The target was a phosphoesterase from Eubacteriales Family XIII. Incertae Sedis.

Target sequence: MQILVLADTHGKLDEARRVILEHPDASYIIHLGNTFEDAFDLERQTSRAIIPVMGNNDGFGQIYGVPKDRVLTTSAGKIFLTHGHRYGVKSGWENLAYEARQKGCVAAFFGHTHQAVLGECDGITIFNPGSISYPRDGSNGSYGIVEIEDNKMNCYTVELGFE

Starting nanobody, numbered sequentially along the chain: QVQLVESGGGMVQPGGSLRLSCAASGFTFRVRFESWVRRAPGKGPEWVSVIDSYLGDKSYADSVEGRFTISRDNAKNTLYLQMNSLKPEDTALYYCARIVDDPPGIELYWGQGTQVTVSS

This is the structural model for those sequences.
């Protein structure tokens, strides 16, 4: 099973669209926010379903009910999906890991920082795919791949230009 | 012509239960999210619960989690909200809403609402 993980497109969709079309076998496509409207635009452009969450730049609007946080169940365990801005992810991962643990998750996926991260906090895998459109980590932009085989989860980042 | 019609509201004592229904008709485009929103007297709208038509997962506002259950009957094209352990602060006009992917954009449809009153 393959999962494609995107975040922080901020209205620039060209690379995200290309990456989605290049992964036709992905079972899930996740957009970790900023913005959920970008996720729907990408659904229309690619004819692929996308799992959005609300980000901090998703203001008041006519759209109620896009979740702030979600839990995705997989054979390797539950994954907590969030933009991350409500858990202080710019200052550390303790609050994020705590919330993921309270919901029975083994991993927490987040965005917000525009910096790719793969780490562990309090037994929780911590994964940020970076921003595909507006990186702040010195990369050319990035996205995440999650591979699940034999109930084991492998998360990694792909930088644009090194695919 | 798209239409959402809520029903099942009424007056109930604290601790009681109600089941709201939202019958939908006229929708031919992709429904992405279905939700319940409430408006208490003198307040703006408050999101209550949502179900994702794609993933099937459900989310609840903290104030109702553990007491309210959202569900859907696809054959009847009807959304439900089971409300248990009702409190006076749950008194509100309850609307169902749909977020629909209807090109060129996303459309939000609302019903007329059904009144829930919880009082001693």
């Amino acid at each position: 099973m393959q999962i494609l993980v995107l975040a922080d497109t901020h209205g620039k969709l060209d690379e995200a669209r290309r990456v989605i079309l290049e992964h036709p076998d992905a079972s899930y496509i996740i957009h970790l926010g900023n913005t959920f409207e970008d996720a729907f635009d990408l659904e229309r452009q690619t004819s692929r379903a996308i799992i959005p969450v609300m980000g901090n730049n998703d203001g008041f609007g006519q759209i109620y009910g896009v979740p702030k946080d979600r839990v995705l169940t997989t054979s390797a365990g539950k994954i907590f999906l969030t933009h991350g801005h409500r858990y202080g992810v710019k200052s550390g991962w303790e609050n994020l890991a705590y919330e993921a643990r309270q919901k029975g998750c083994v991993a927490a996926f987040f965005g917000h920082t525009h910096q790719a991260v793969l780490g562990e906090c309090d037994g929780i895998t911590i994964f940020n795919p970076g921003s595909i459109s507006y990186p702040r980590d010195g990369s050319n932009g990035s996205y995440g791949i999650v591979e699940i085989e034999d109930n084991k989860m492998n998360c990694y980042t792909v930088e644009l230009g090194f695919e | 012509q798209v239409q959402l019609v809520e029903s099942g509201g009424g007056m109930v004592q604290p601790g009681g239960s109600l089941r709201l229904s939202c019958a939908a008709s006229g929708f031919t485009f992709r429904v992405r999210f279905e939700s319940w929103v409430r408006r208490a007297p003198g307040k703006g709208p408050e999101w209550v619960s949502v179900i994702d038509s794609y993933l099937g997962d459900k989310s609840y506002a903290d104030s109702v989690e553990g007491r309210f259950t959202i569900s859907r009957d696809n054959a009847k094209n009807t959304l439900y909200l089971q409300m248990n352990s009702l409190k006076p602060e749950d008194t509100a006009l309850y609307y169902c809403a749909r977020i629909v992917d209807d090109p060129p954009g996303i459309e939000l449809y609302w019903g007329q609402g059904t009144q829930v009153t919880v009082s001693s």

All structures and binding outcomes here were predicted by computation, and none was measured.

## Candidate 1: F33W

F33W enlarged an aromatic residue in the binder's CDR1 that rested against target F40, P52, V66 and P67. The prediction flagged a loss of affinity, and the starting design remained the parent sequence.

No reliable bound arrangement emerged, so the new contacts were unknown. The space among those target residues may have suited a phenyl ring better than the larger indole.

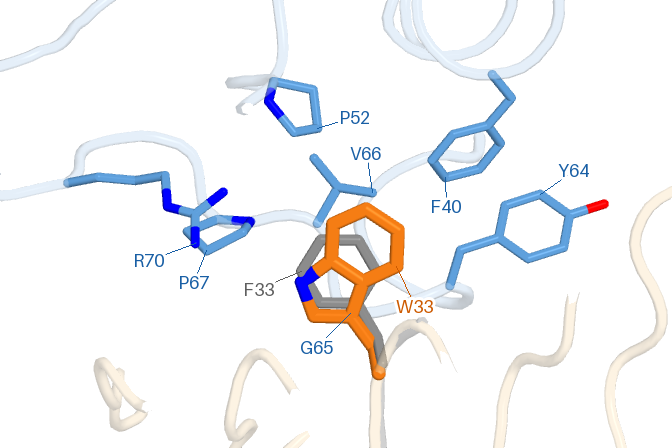
F33W near target F40, P52, V66 and P67, with the old side chain gray, the new one orange and target residues blue. Here and below, any dashes link polar atoms that lie close in one sampled model; the text follows the consensus of the predictions, so the two can differ.

## Candidate 2: Y54N

Y54N put a small amide in place of a CDR2 ring that lay against target A49 and I51. When it came to predicted binding, this mutation made things worse, and it was dropped.

The variant could not be placed on the target with confidence. Asparagine was probably too short and polar to cover this nonpolar patch.

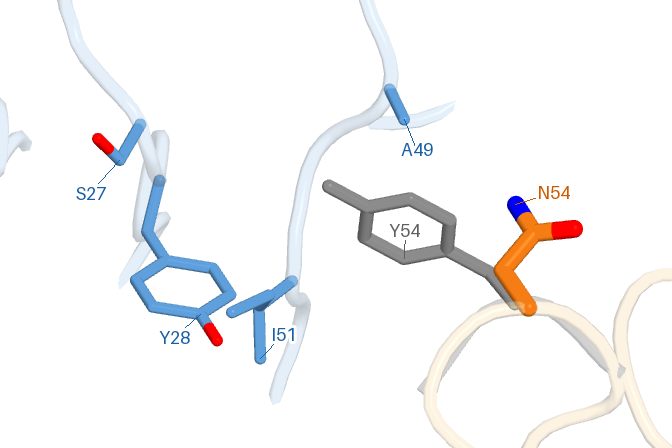
Y54N beside target S27, Y28, A49 and I51.

## Candidate 3: D57N

D57N removed the charge from a CDR2 residue that formed a salt bridge with target R70. With this mutation, predicted binding weakened sharply, and the parent sequence stood.

The modelled complex was too uncertain to yield contacts. Because asparagine is nearly the same size as aspartate, the result suggested that the negative charge itself mattered.

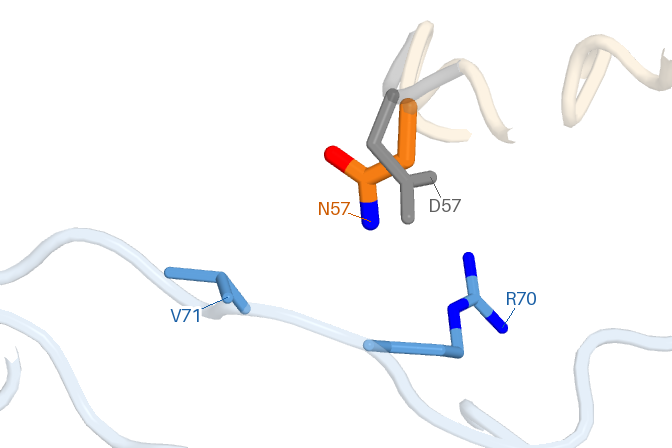
D57N laid onto the parent's pose, with target R70 and V71.

## Candidate 4: L108Q

L108Q made a CDR3 residue polar where leucine had touched target I63. Put simply, the binder was expected to stick about as tightly as before, and L108 stayed.

Q108 still touched target I63 and hydrogen-bonded to the backbone of target Q62, Y64 and G65. Binder S35 gained a hydrogen bond to target G65 and binder F33 reached target F36, while binder L55 lost target Y28. The new hydrogen bonds may only have repaid the cost of taking polar groups out of water.

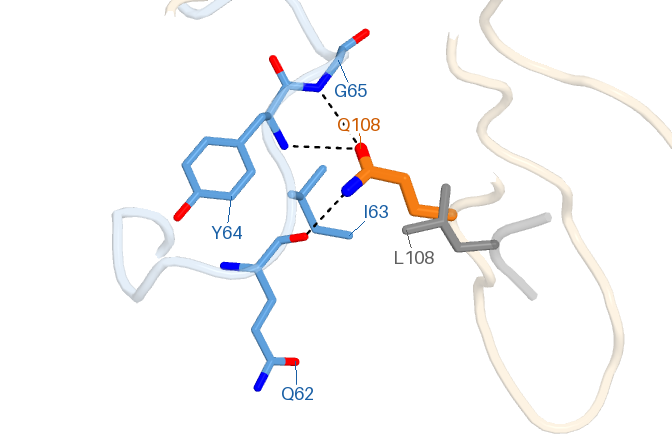
L108Q alongside target Q62, I63, Y64 and G65.

## Candidate 5: D102G

D102G removed an acidic CDR3 side chain that had no consistent contact with the target. For predicted binding, the mutation was beneficial, and this candidate became the parent sequence.

G102 only grazed target R44, while binder I106 gained contact with target E37. These small changes did not clearly explain the gain. Glycine tolerates backbone angles that other residues resist, so it may have let the loop settle more comfortably.

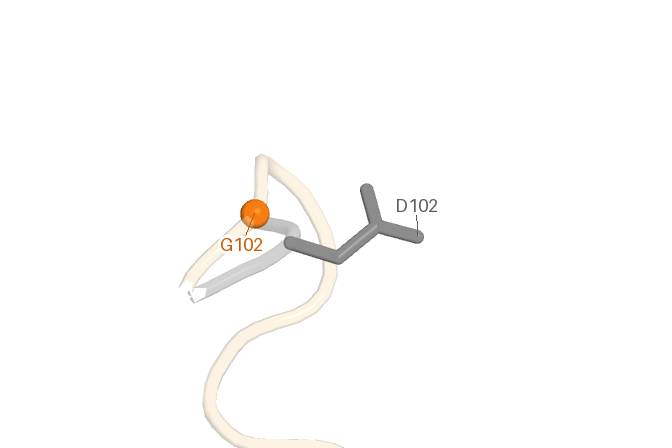
D102G, with no target residue near enough to be drawn.

## Candidate 6: D52Q

D52Q placed a longer, neutral side chain in CDR2, where aspartate had lain against target R70 and formed a salt bridge with it. Relative to the parent sequence, the computed interaction was much weaker, so D52 stayed.

The model offered no trustworthy placement. Together with D57N, this suggested that target R70 was best met by two binder carboxylates, although glutamine's extra length could also have hurt.

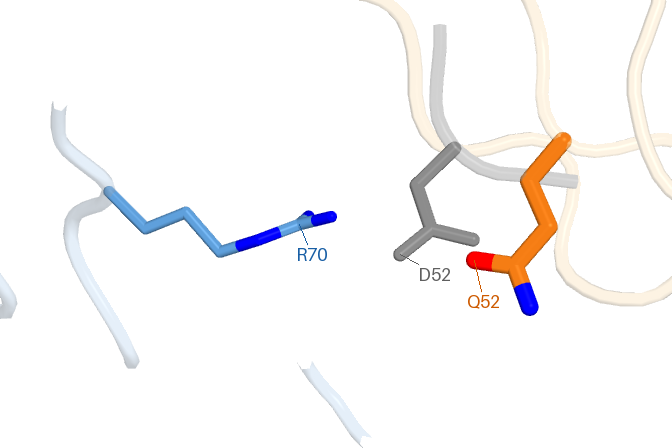
D52Q next to target R70.

## Candidate 7: L55Y

L55Y introduced an aromatic ring at a CDR2 position that contacted target Y28 and I51. The mutation was flagged for a predicted loss of affinity and was not kept.

Y55 retained both contacts and added target A49, and binder R32 settled against target E43. However, binder Y54 lost its contact with target I51. The bulkier residue may have gained ground at its neighbor's expense.

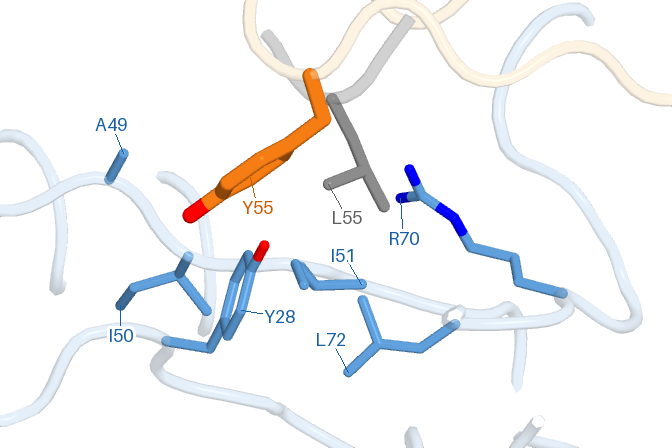
L55Y among target residues including Y28, A49 and I51.

## Candidate 8: L55I/D101N

L55I/D101N changed two loops. In CDR2, L55 had touched target Y28 and I51. In CDR3, D101 had formed a salt bridge with target R44 but also sat near the like charge of target E43. As for predicted binding, it got better, and both mutations entered the parent sequence.

I55 kept only target I51. N101 gave up the salt bridge but lay against target F40 and R44, hydrogen-bonding to target E43, R44 and the F40 backbone. An amide can both donate and accept hydrogen bonds, so it plausibly suited this mixed-charge site while relieving repulsion. Neither mutation was tested alone, so the credit could not be assigned.

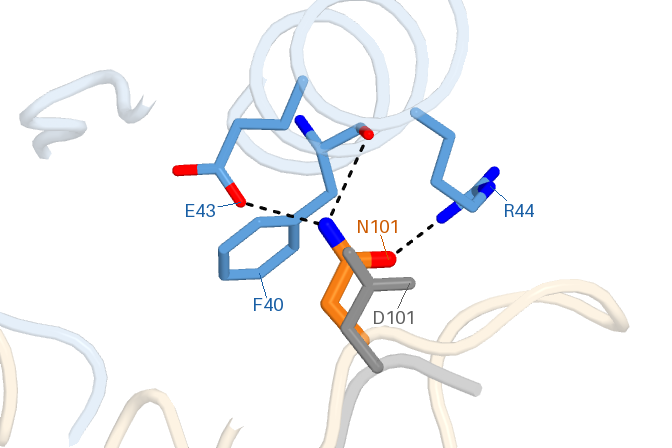
D101N with target F40, E43 and R44.

## Candidate 9: D52S/Y54I

D52S/Y54I altered two CDR2 residues: the aspartate paired with target R70, and the tyrosine that now covered target Y28, A49 and I51. With this pair, modelled binding weakened, and neither mutation was retained.

S52 made a hydrogen bond to target R70 in place of the salt bridge, and I54 kept target A49 and I51 but lost Y28. Elsewhere, binder R30, F33 and I99 gained contacts with target E43, F36 and F40, respectively. The missing charge, the missing ring or both probably outweighed those additions.

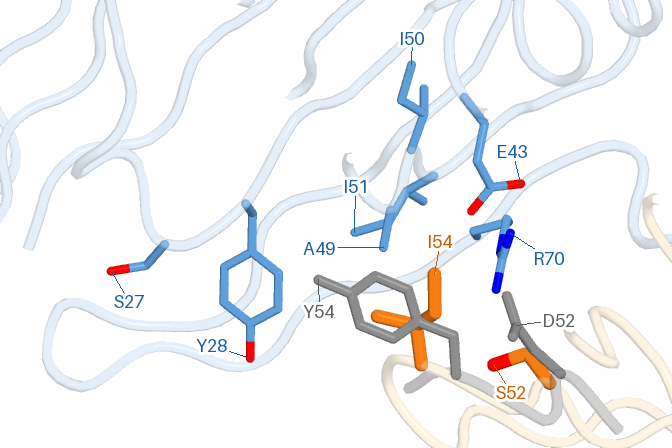
D52S/Y54I with target residues including Y28, A49, I51 and R70.

## Candidate 10: V50K

V50K put a long, charged side chain where a compact CDR2 valine had met target G65. In short, the binder was predicted to stick far less tightly, and V50 stayed.

K50 still touched target G65 and added a hydrogen bond to its backbone, but found no acidic partner. The likely problem was a charge confined in the interface, a cost that a backbone hydrogen bond seldom repays.

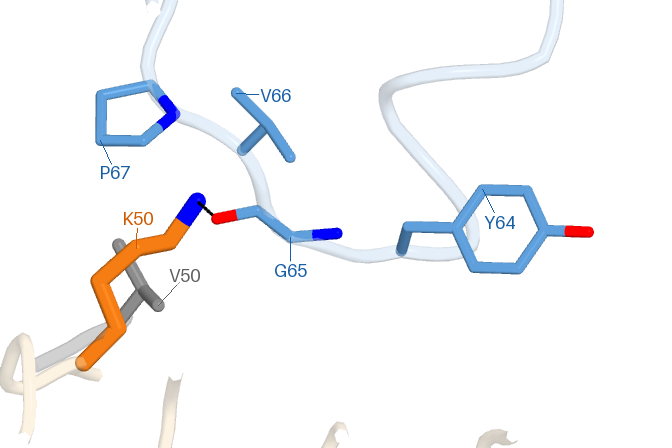
V50K beside target Y64, G65, V66 and P67.

## Candidate 11: I106P

I106P introduced proline at a CDR3 position that leaned on target F36 and F40. For predicted binding, the mutation was roughly neutral, and the parent sequence was unchanged.

P106 held on to target F40 but lost F36, while binder I99 picked up contact with target F40. Proline's nonpolar ring, perhaps helped by that added contact, seemed an adequate substitute.

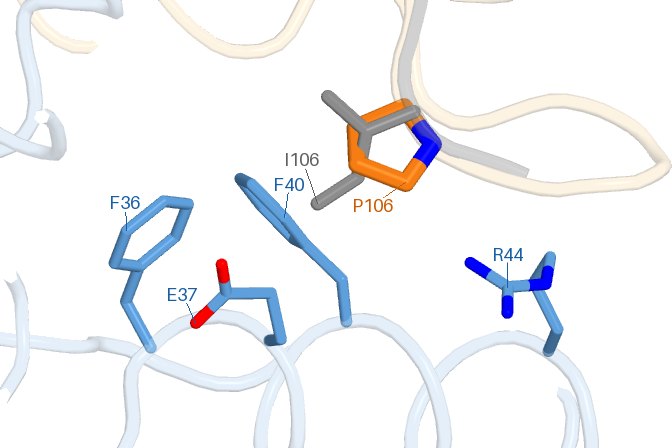
I106P near target F36, E37, F40 and R44.

## Candidate 12: Y54G

Y54G removed the whole CDR2 side chain that spanned target Y28, A49 and I51. Compared with the parent sequence, the modelled interaction was weaker, and the mutation was set aside.

G54 made no lasting contact. Binder S59 met target P67, and binder D62 formed a salt bridge with target K103 while approaching the like charge of target E99. These shifts apparently could not replace the broad ring, in keeping with the earlier losses at this position.

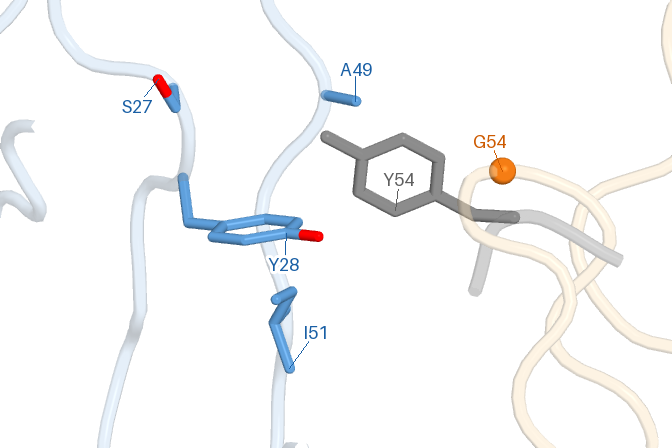
Y54G with target S27, Y28, A49 and I51.

## Candidate 13: R32Y

R32Y replaced a CDR1 arginine that lay along target F40 and E43, formed a salt bridge with that glutamate and hydrogen-bonded to the backbone of target I50. The prediction flagged a large affinity loss, so R32 stayed.

Y32 still touched target F40 and E43 and hydrogen-bonded to the latter, but the salt bridge and backbone bond were gone. Binder R30 paired with target E43 instead, yet binder F33 and N101 no longer rested on target F40, and N101 lost its bond to target E43. Arginine's charge and reach probably helped to organize this whole region.

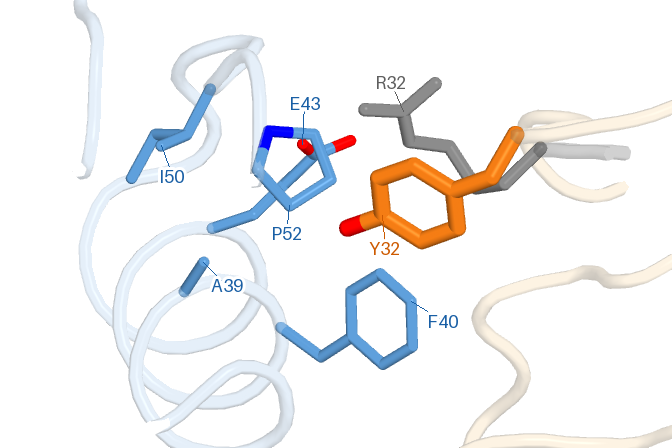
R32Y among target A39, F40, E43, I50 and P52.

## Candidate 14: F33I/S59K

F33I/S59K changed the CDR1 ring seated against target F40, P52, V66 and P67, along with a CDR2 serine that only brushed target P67 and D69. When it came to this pair, predicted binding got much worse, and both were discarded.

I33 touched target F40 and G65 but lost the ring's other partners, while K59 merely skimmed target D69. Binder D52 also lost its close fit against target R70. Losing the ring was a plausible cause, although the lysine's share could not be separated.

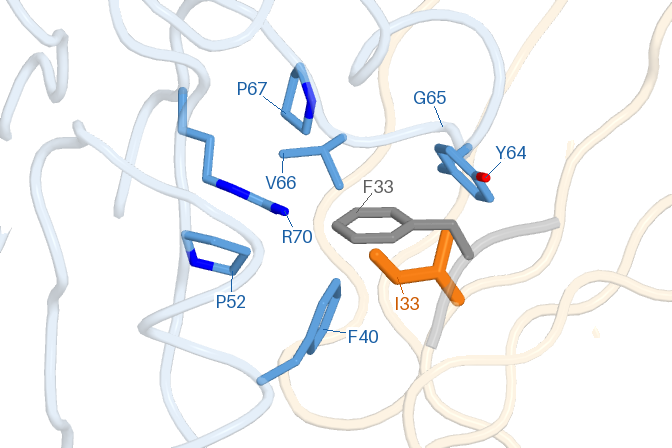
F33I with target residues including F40, P52, G65, V66 and P67.

## Candidate 15: D57Y

D57Y exchanged one of the CDR2 acids paired with target R70 for an aromatic residue. With tyrosine there, computed binding weakened greatly, and the parent sequence stood.

Y57 lay against target R70 but could form no salt bridge. As with D57N, the missing charge was the likely cause, and contact from a ring did not appear to compensate.

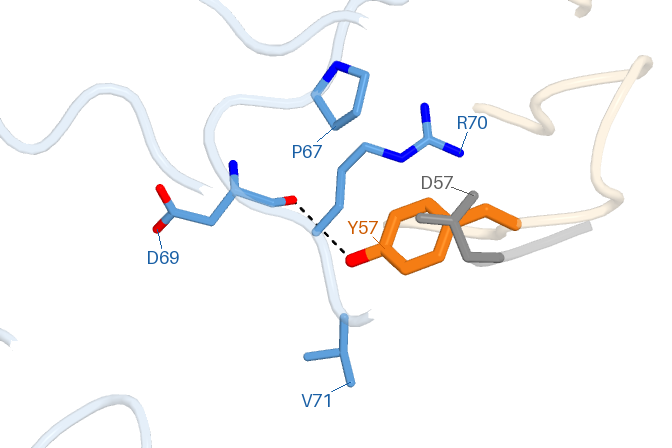
D57Y near target P67, D69, R70 and V71.

## Candidate 16: S35P/D57R

S35P/D57R put proline at a CDR1 position with no regular target contact and reversed the charge of a CDR2 partner of target R70. Simply put, the binder was expected to stick far less tightly, and neither mutation was carried forward.

No dependable complex was obtained. Repulsion between binder R57 and target R70 would fit the other results at this position, but proline might also have disturbed the binder's backbone.

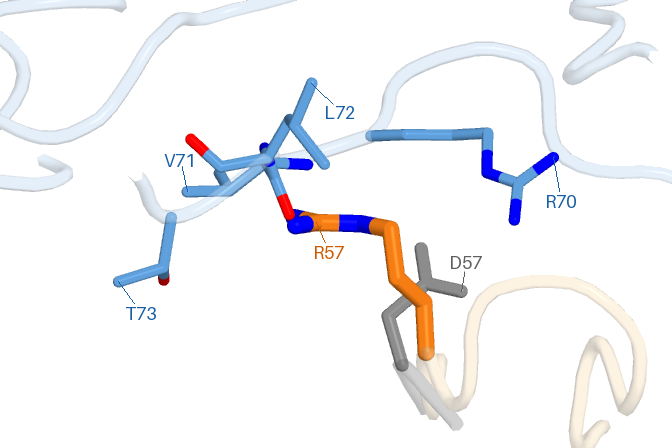
D57R laid onto the parent's pose, with target R70, V71, L72 and T73.

## Candidate 17: L108K

L108K introduced a charge at the CDR3 position that now touched target Y64. For binding to the target, the mutation was predicted to be about neutral, and L108 was retained.

K108 kept that contact, and binder I99 gained one with target F40. Since glutamine had also been tolerated, this position was probably open enough for a side chain's carbons to meet the target without its polar tip being deeply buried.

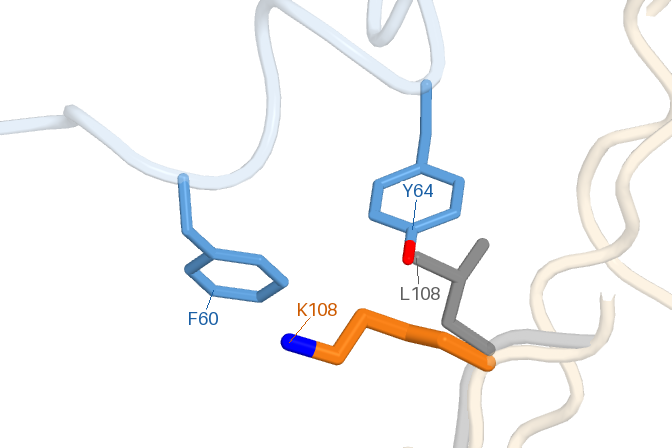
L108K beside target F60 and Y64.

## Candidate 18: I99L

I99L moved the branch point of a nonpolar CDR3 side chain that rested on target Y64. Relative to the parent sequence, the predicted interaction was stronger, and the mutation was kept.

L99 touched both target F40 and Y64. Leucine and isoleucine are isomers, so the gain likely came from shape. Isoleucine had also reached target F40 in some candidates that did not improve, which suggested that the quality of the fit mattered more than the contact alone.

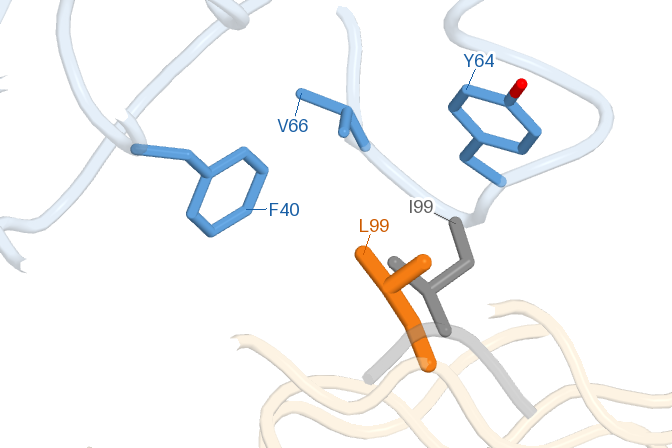
I99L with target F40, Y64 and V66.

## What the predictions favored

The best design was candidate 18, carrying L55I/I99L/D101N/D102G. Its interface was modelled with confidence, and its predicted binding was far better than that of the starting nanobody.

Final sequence: QVQLVESGGGMVQPGGSLRLSCAASGFTFRVRFESWVRRAPGKGPEWVSVIDSYIGDKSYADSVEGRFTISRDNAKNTLYLQMNSLKPEDTALYYCARLVNGPPGIELYWGQGTQVTVSS

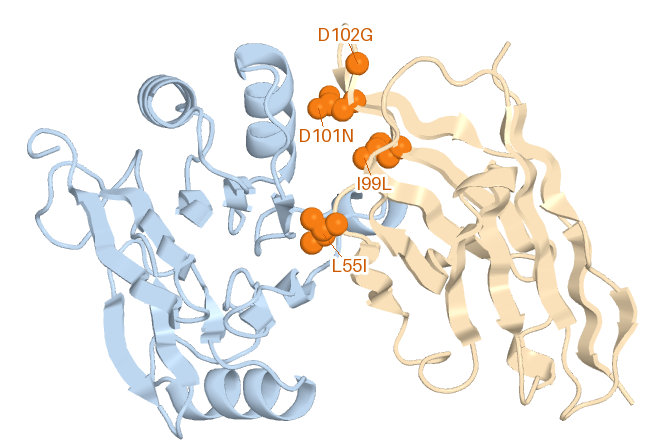
The final complex, with the target pale blue, the binder pale orange and the side chains changed by L55I/I99L/D101N/D102G as orange spheres.

The predictions favored a binder with charged anchors: aspartates at 52 and 57 facing target R70, and arginine at 32 reaching target E43 and the I50 backbone. Around these, they favored well-fitted nonpolar residues. Binder F33 sat among target F40, P52, V66 and P67, binder Y54 covered target Y28, A49 and I51, and binder L99 spanned target F40 and Y64. Aliphatic side chains suited binder positions 50 and 55.

In CDR3, glycine was preferred to aspartate at 102. A neutral amide at 101 appeared to suit target E43 and R44, although it was only tested together with L55I. Binder positions 106 and 108 tolerated the substitutions tried, without gain.

The changes to avoid, by these predictions, were neutralizing or reversing the binder's anchor charges, placing lysine at 50, replacing the rings at 33 or 54, and adding a bulky ring at 55. Extra contacts alone were a poor guide to better predicted binding.